# Mutational analysis of a minibinder against a Planctomycetales phosphatase domain protein

The target was a tyrosine-protein phosphatase domain-containing protein from Planctomycetales, possibly represented here by a single domain.

Target sequence: MAPRLSHAESQNCEGKIVRQVIANKLYLGNAQDARDLRGLAAAEVTAVVDLAANERPAMLSPSMAYLRLPISDDGSNSAALLQCCVAIVSELLRCDGQRVLVACSAGMSRSPTIAAAALHRLGRGSLEECLKLVVRNAPSDISPQLWNAIRELA

Starting minibinder, 79 residues: QRKNHIIVFFFEEAKELYKKYKKSKGFDDDIDDDNFEDMFRKFAAYIGKGGEEFSDEQRKIMRKIFRIMIKGFRAELKQ

Predicted complex (target, then binder):
């Protein structure tokens, strides 16, 4: 019933690559990806969840949703903020036609952690299995403190 | 004519709107459907800069997101 998780890597942007974790549905990226209008349009991204607290807000296309949900790459985020991030990404992924980029500054800790939690909330696997999927074939440097906070919410 | 399609949610701005709305309603402000729609309308006007119209599909998504945020703000502020 649930869609199959995709392993496809996207290299079809003229600039940087916007990585697809679930084909045509869930993308991960860094702050530059979140601000690359041409790359976002080419990947047909419809919603950007920008987790990077230290980055200026992006200026995106009028046809896109932009959600600024800034979190820190450590253990200092409130449980309510983290649950909002997870629930919002999960809800966007449930919406037909939404193609969601989850981005943070480097794309290596906050975005994969939140994406993994969202996939877990959707029933796509254990939290650890979802993390393995979202970091597959890409560099990662997951903050243990952030990860621990997410595990305690699960 | 054509509707403006951009949706911009800033978590901290949504929280400040919620806090102001709760203060104006006092202790007994349970979030019923009428209060939620009133608060959502104010939030949507802020995002649309007072004049932008959102499509029905955009409003549906915005409501879902805003409802999630309000639940989180309530939980956080009760602590």
């Amino acid at each position: 019933m649930a869609p199959r998780l995709s392993h496809a890597e996207s290299q079809n942007c003229e600039g940087k690559i916007v990585r697809q974790v679930i084909a045509n549905k869930l993308y991960l990226g860094n702050a530059q990806d979140a601000r690359d209008l041409r790359g976002l349009a080419a990947a047909e991204v419809t919603a950007v969840v920008d987790l990077a607290a230290n980055e200026r807000p992006a200026m995106l296309s009028p046809s896109m949703a932009y959600l600024r949900l800034p979190i820190s790459d450590d253990g200092s985020n409130s449980a309510a903020l983290l649950q909002c991030c997870v629930a919002i990404v999960s809800e966007l992924l449930r919406c037909d036609g939404q193609r969601v980029l989850v981005a943070c500054s480097a794309g290596m800790s906050r975005s994969p952690t939140i994406a993994a939690a969202a996939l877990h909330r959707l029933g796509r696997g254990s939290l650890e299995e979802c993390l393995k999927l979202v970091v597959r074939n890409a560099p990662s440097d997951i903050s243990p403190q952030l990860w621990n906070a997410i595990r305690e919410l699960a | 004519q054509r509707k403006n399609h951009i949706i911009v949610f800033f978590f901290e701005e949504a929280k400040e709107l919620y806090k102001k709305y709760k203060k104006s309603k006092g202790f007994d402000d349970d979030i019923d459907d009428d209060n939620f729609e009133d608060m959502f309308r104010k939030f949507a006007a802020y995002i649309g800069k007072g004049g932008e119209e959102f499509s029905d599909e955009q409003r549906k998504i915005m409501r879902k997101i805003f409802r999630i945020m309000i639940k989180g703000f309530r939980a956080e502020l009760k602590q």

The target site comprised a strand (A65 to R68), its flanking loops and a neighboring helical face (A80 to L92). Binder residues I7 to F11 ran along the strand, while the binder's third helix lay against the helical face.

All structures and outcomes were computed, and none was measured. Each variant was made from the best design so far, the incumbent, and compared with it.

## The strand pairing and its flanks

The first variant combined F11L, I61E and K64F. Binder F11, in the first helix, had formed a backbone hydrogen bond with target R68 and rested against L69, L81 and C84. In the third helix, I61 had touched target Q98, and K64 had formed a salt bridge with target E91. Per the model, these mutations greatly lowered affinity, and they were discarded. No reliable binding arrangement emerged. A smaller side chain at position 11 and the loss of a charge pair were plausible causes, but their effects could not be separated.

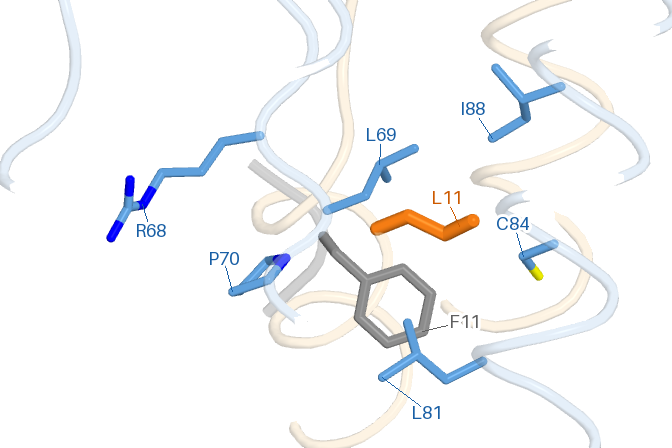
F11L laid onto the earlier pose near target R68, L69, L81 and C84, with the old side chain gray, the new one orange and target residues blue. These views use one predicted model apiece and draw its polar contacts as dashes; only those that persist from model to model count as bonds in the text.

F11E alone put an acid in place of the ring that met target L69, L81 and C84. With it, the target was predicted to be engaged less well than by the incumbent, so F11 stayed. Binder E11 made no lasting contact and the pose shifted: binder F9 lost its backbone bonds to target Y66 and R68, while binder V8 paired with R68 instead. The nonpolar patch probably could not accommodate a charge.

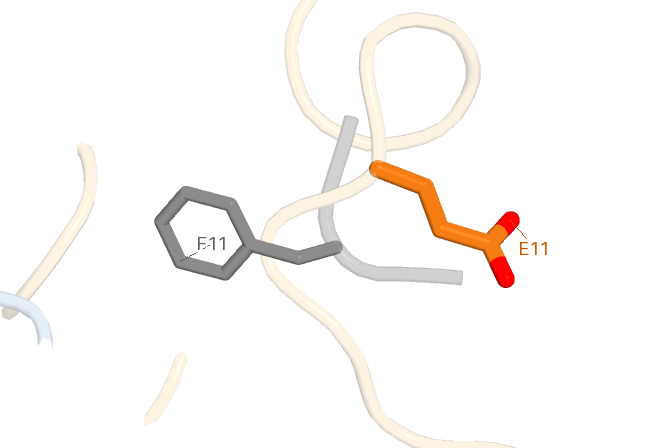
F11E, with the old binder laid onto the new pose.

H5L, I7W and E76Q came next. Binder I7 had lain against target A65 and shared a backbone bond with Y66, whereas H5 had only grazed target P62, and E76 target S78 and A80. The variant was predicted to associate far less readily than the incumbent and was dropped. It could not be placed with confidence. Tryptophan may have been too bulky beside the paired backbones, although I7W was never tested alone.

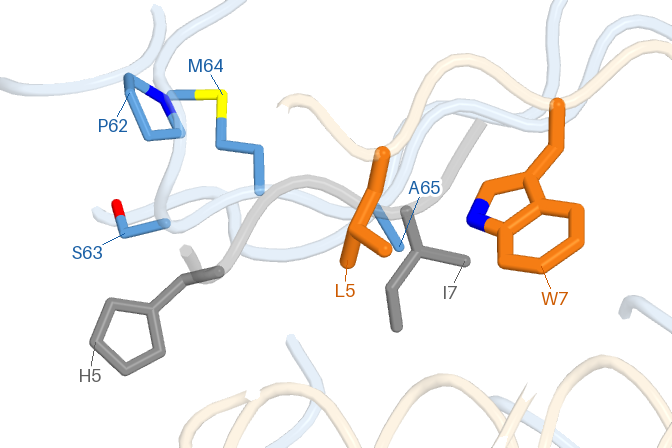
I7W and H5L laid onto the earlier pose, beside target P62, S63, M64 and A65.

## The ends of the binder chain

Q79E changed the binder's last residue, which had no stable contact with the target. The model suggested essentially unaltered affinity, and the mutation was not kept. The glutamate also stayed free of the target, which probably left its charge with little influence.

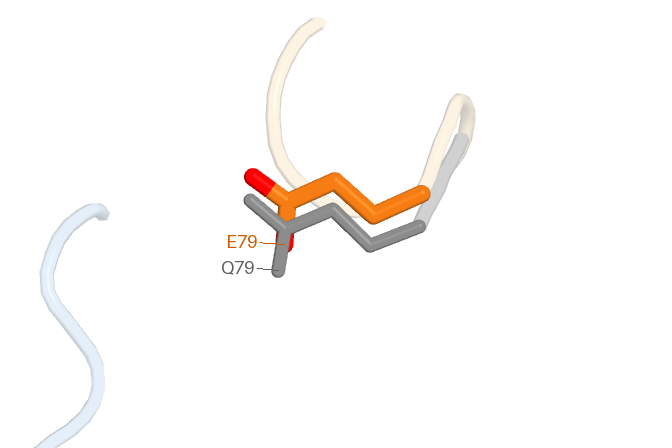
Q79E at the binder's C-terminus.

E76R reversed a charge in the third helix, where the glutamate had brushed target S78 and A80. With arginine in place, modelled engagement was poorer than the incumbent's, and E76 was retained. Binder R76 settled against target A80, so the contacts did not explain the decline.

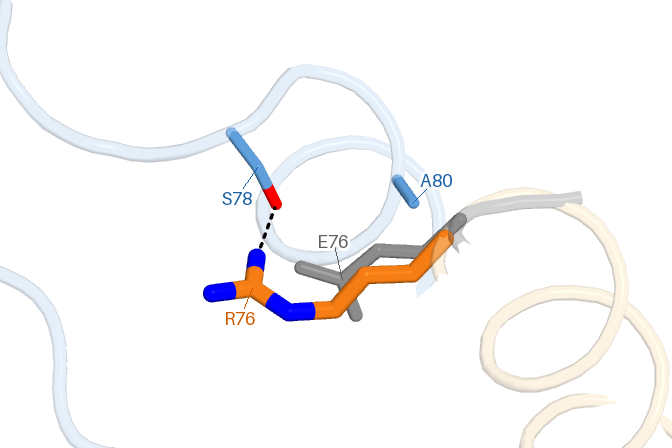
E76R beside target S78 and A80.

H5F replaced a loop histidine that had lightly touched target P62. This variant was expected to associate about as readily as the incumbent and was not adopted. Binder F5 made a backbone bond with target M64, and binder N4 met target P62, but these peripheral additions apparently counted for little.

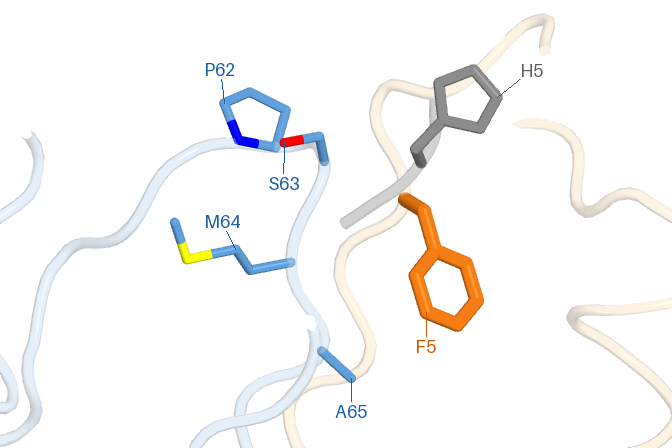
H5F beside target P62, S63, M64 and A65.

## The nonpolar surface between strand and helix

F9E, F11L and E76L were introduced together. Binder F9 had paired with the backbone of target Y66 and R68 and covered L67. F11 had occupied the patch at target L69, L81 and C84, and E76 had skimmed target S78 and A80. According to the model, affinity fell sharply, and the incumbent stood. No dependable pose was found. Removing two rings and placing an acid near target L67 probably undermined the nonpolar packing, though no single mutation could be blamed.

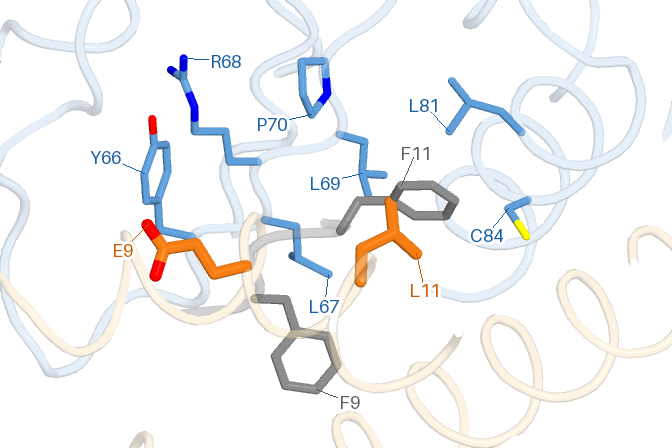
F11L and F9E with target Y66 to P70, L81 and C84.

I65A shortened a third-helix side chain that had contacted target L67 and I88. With alanine there, predicted engagement was weaker than the incumbent's, so isoleucine remained. The alanine reached only target I88. Binder K64 also lost its packing against target E91, and binder M69 its contact with target I88, suggesting that bulk at position 65 helped seat the helix.

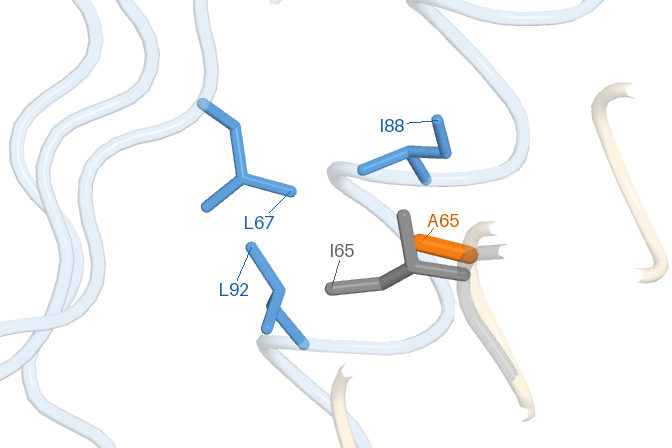
I65A with target L67, I88 and L92.

F11W enlarged the binder ring that lay against target L69, L81 and C84. The variant was predicted to associate more readily than the starting design and became the incumbent. W11 kept the same partners and the backbone bond to target R68. The broader indole probably covered the patch more fully, consistent with the poor results for glutamate alone and for leucine in combinations.

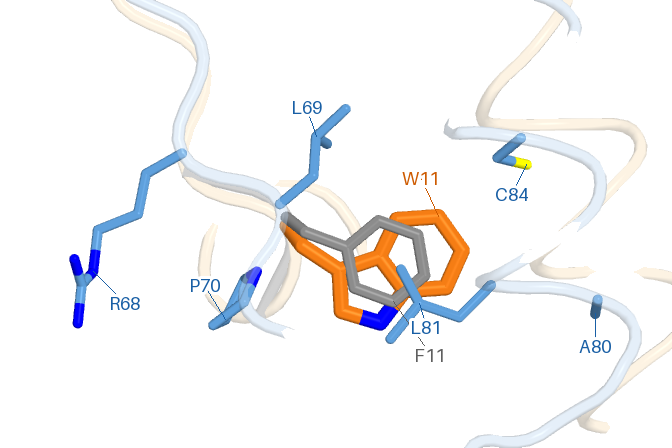
F11W with target R68, L69, P70, A80, L81 and C84.

## The N-terminal loop and the third helix

I6D altered a binder loop residue that, in the W11 incumbent, contacted target L60, S61, P62, M64 and A65. Per the model, affinity was probably unchanged, and the mutation was set aside. Binder D6 touched only target P62, while binder E76 gained contact with target S78. The isoleucine's nonpolar packing therefore appeared dispensable.

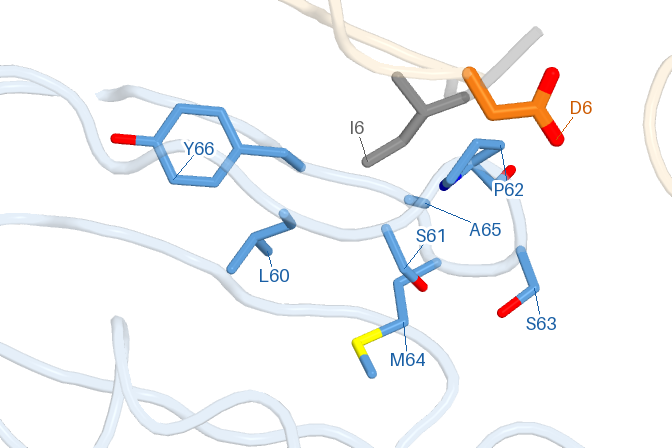
I6D beside target residues L60 to Y66.

The next variant carried I6Q, K60R and M69F. Binder I6 had lain along the target loop around P62, K60 had lacked a regular partner, and M69 had touched target I88. With all three in place, the target was predicted to be engaged better, and this variant, still carrying W11, became the incumbent. Binder Q6 hydrogen-bonded to the backbone of target S61 and M64 and still met P62. Binder F69 reached target L69 and C84 as well as I88, while R60 remained unengaged. The amide's bonds to the loop, the ring's wider nonpolar coverage, or both could have accounted for the gain.

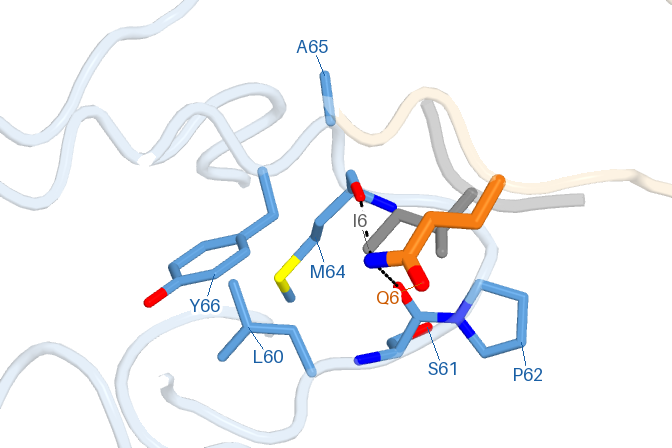
I6Q with target L60, S61, P62, M64, A65 and Y66.

G72V added a branched side chain where the third helix had scarcely touched target A80. The variant was computed to associate less readily than the incumbent, and glycine was kept. Binder V72 pressed against target A80 and C84. Despite some new contacts elsewhere, binder I65 lost target I88, and binder F69 lost target L69 and C84. Valine may have acted as a wedge between closely spaced helices.

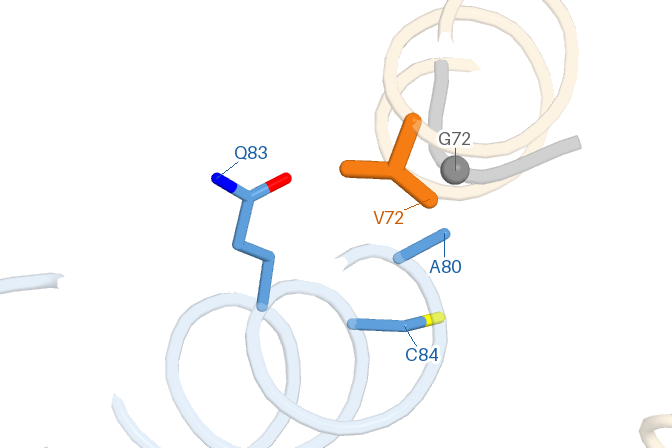
G72V facing target A80, Q83 and C84.

K64R exchanged the binder lysine paired with target E91 for another basic residue. The model indicated no appreciable change in affinity, and lysine stayed. Arginine preserved both the packing and the salt bridge, so either cation seemed adequate.

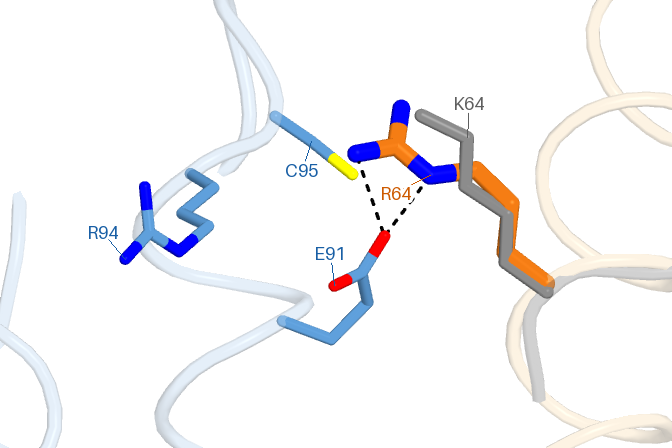
K64R with target E91, R94 and C95.

## The central aromatic residues

F9R, F10Y and F69M were then combined. Binder F9 had paired with the target strand and covered L67, F10 had rested on target P57, Y66 and R68, and F69 had spanned target L69, C84 and I88. With these mutations, predicted engagement was far worse than the incumbent's, and none was kept. Binder R9 and Y10 only grazed target R68, binder M69 retained just target I88, and binder Q6 lost its hold on the target loop. As with the variant containing F9E, a charge near target L67 may have disrupted strand pairing, but the other two mutations could also have contributed.

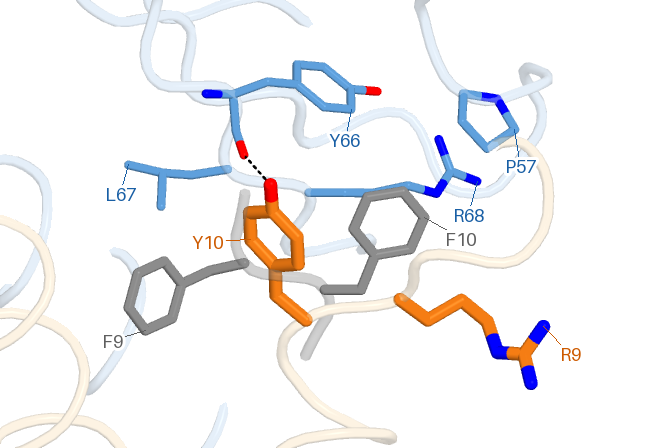
F10Y and F9R with target P57, Y66, L67 and R68.

## The rim of the interface

Q79E was tried again on the current incumbent, whose terminal glutamine still lacked a steady partner. The variant was predicted to associate about as readily as the incumbent and was not retained. This time binder E79 hydrogen-bonded to the backbone of target A80, but a bond from a presumably mobile chain end may have been worth little.

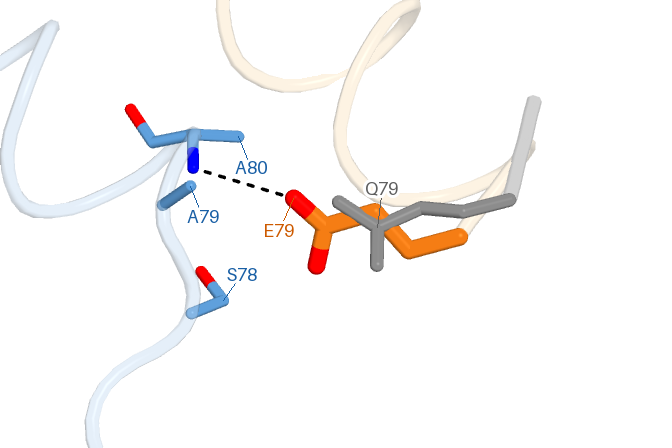
Q79E near target S78, A79 and A80.

N4D acidified a binder loop residue that had made glancing contact with target P62. By the model's estimate, affinity stayed about the same, and asparagine remained. D4 had no persistent contact, while binder I61 regained target Q98. Position 4 seemed too peripheral to matter much.

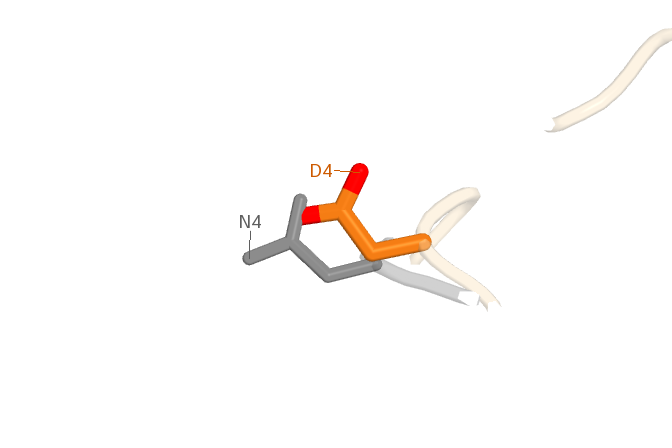
N4D in the binder's N-terminal loop.

K3P replaced a binder lysine that had no regular contact with the target. With proline there, the target was modelled as engaged about as well as by the incumbent, which was kept. P3 likewise found no partner, and the loop apparently tolerated a more restricted backbone.

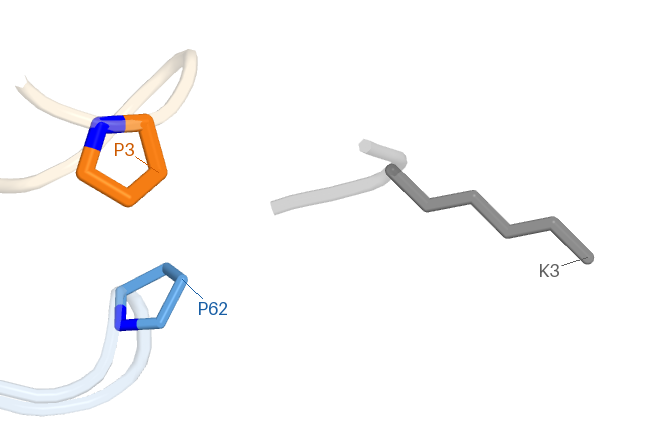
K3P near target P62, with the old binder laid onto the new pose.

V8M lengthened a binder strand residue that had only brushed target Y66. The variant was expected to associate about as readily as the incumbent, so valine stayed. Methionine made the same marginal contact, suggesting that this side chain pointed largely away from the target.

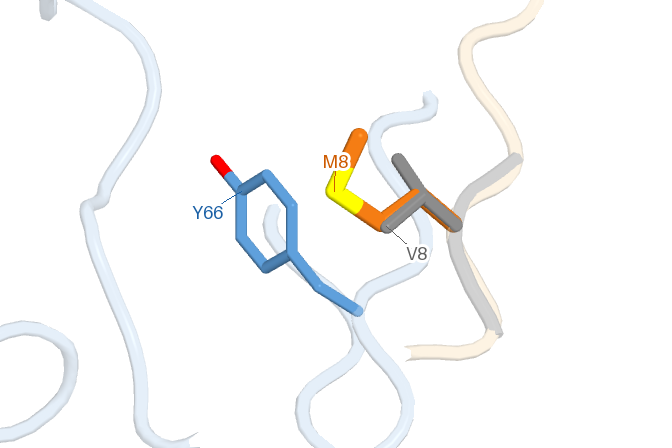
V8M beside target Y66.

## The helical face

Q58E, K64R and I65L all lay in the binder's third helix. Q58 had made no stable contact, K64 had paired with target E91, and I65 had touched target L67 and I88. Per the model, the combination probably did not alter affinity, and it was not adopted. E58 remained unengaged, R64 kept the salt bridge, and L65 met target I88 and L92. Unlike alanine, leucine probably preserved enough nonpolar bulk at this position.

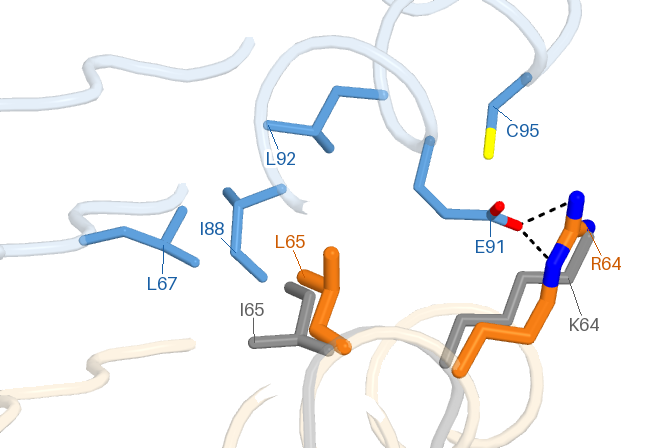
I65L and K64R with target L67, I88, E91, L92 and C95.

## The whole interface

The best design carried I6Q, F11W, K60R and M69F. It was predicted to bind far better than the starting design, and its interface was modelled with confidence.

Final sequence: QRKNHQIVFFWEEAKELYKKYKKSKGFDDDIDDDNFEDMFRKFAAYIGKGGEEFSDEQRRIMRKIFRIFIKGFRAELKQ

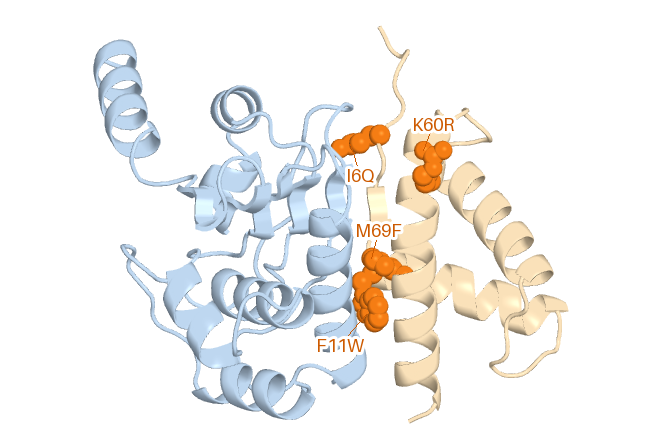
The final complex, with the target pale blue, the binder pale orange and the side chains that differ from the start as orange spheres.

The predictions favored a binder that paired its backbone with target Y66 and R68 through positions 7, 9 and 11 and covered the adjoining surface with nonpolar side chains: isoleucine at 7, phenylalanine at 9 and 10, and a large aromatic at 11. F11W was the only mutation that improved predicted binding on its own. Against the target helix, they favored isoleucine or leucine at binder position 65 and accepted lysine or arginine at 64, opposite target E91. Binder I68 also packed across this face but was never varied. Glutamine at 6, bonding to the target loop, and phenylalanine at 69, extending the nonpolar cover, were favored only as part of a set that included K60R.

The predictions disfavored an acid at binder position 11, truncation at 65, valine in place of G72, and arginine in place of E76, which hydrogen-bonded to target S78 in the final design. Combinations containing a charge at 9, leucine at 11 or tryptophan at 7 fared worst, although those mutations were not isolated. The single mutations tried at binder positions 3, 4, 5, 8 and 79 made little predicted difference, even when they added a hydrogen bond.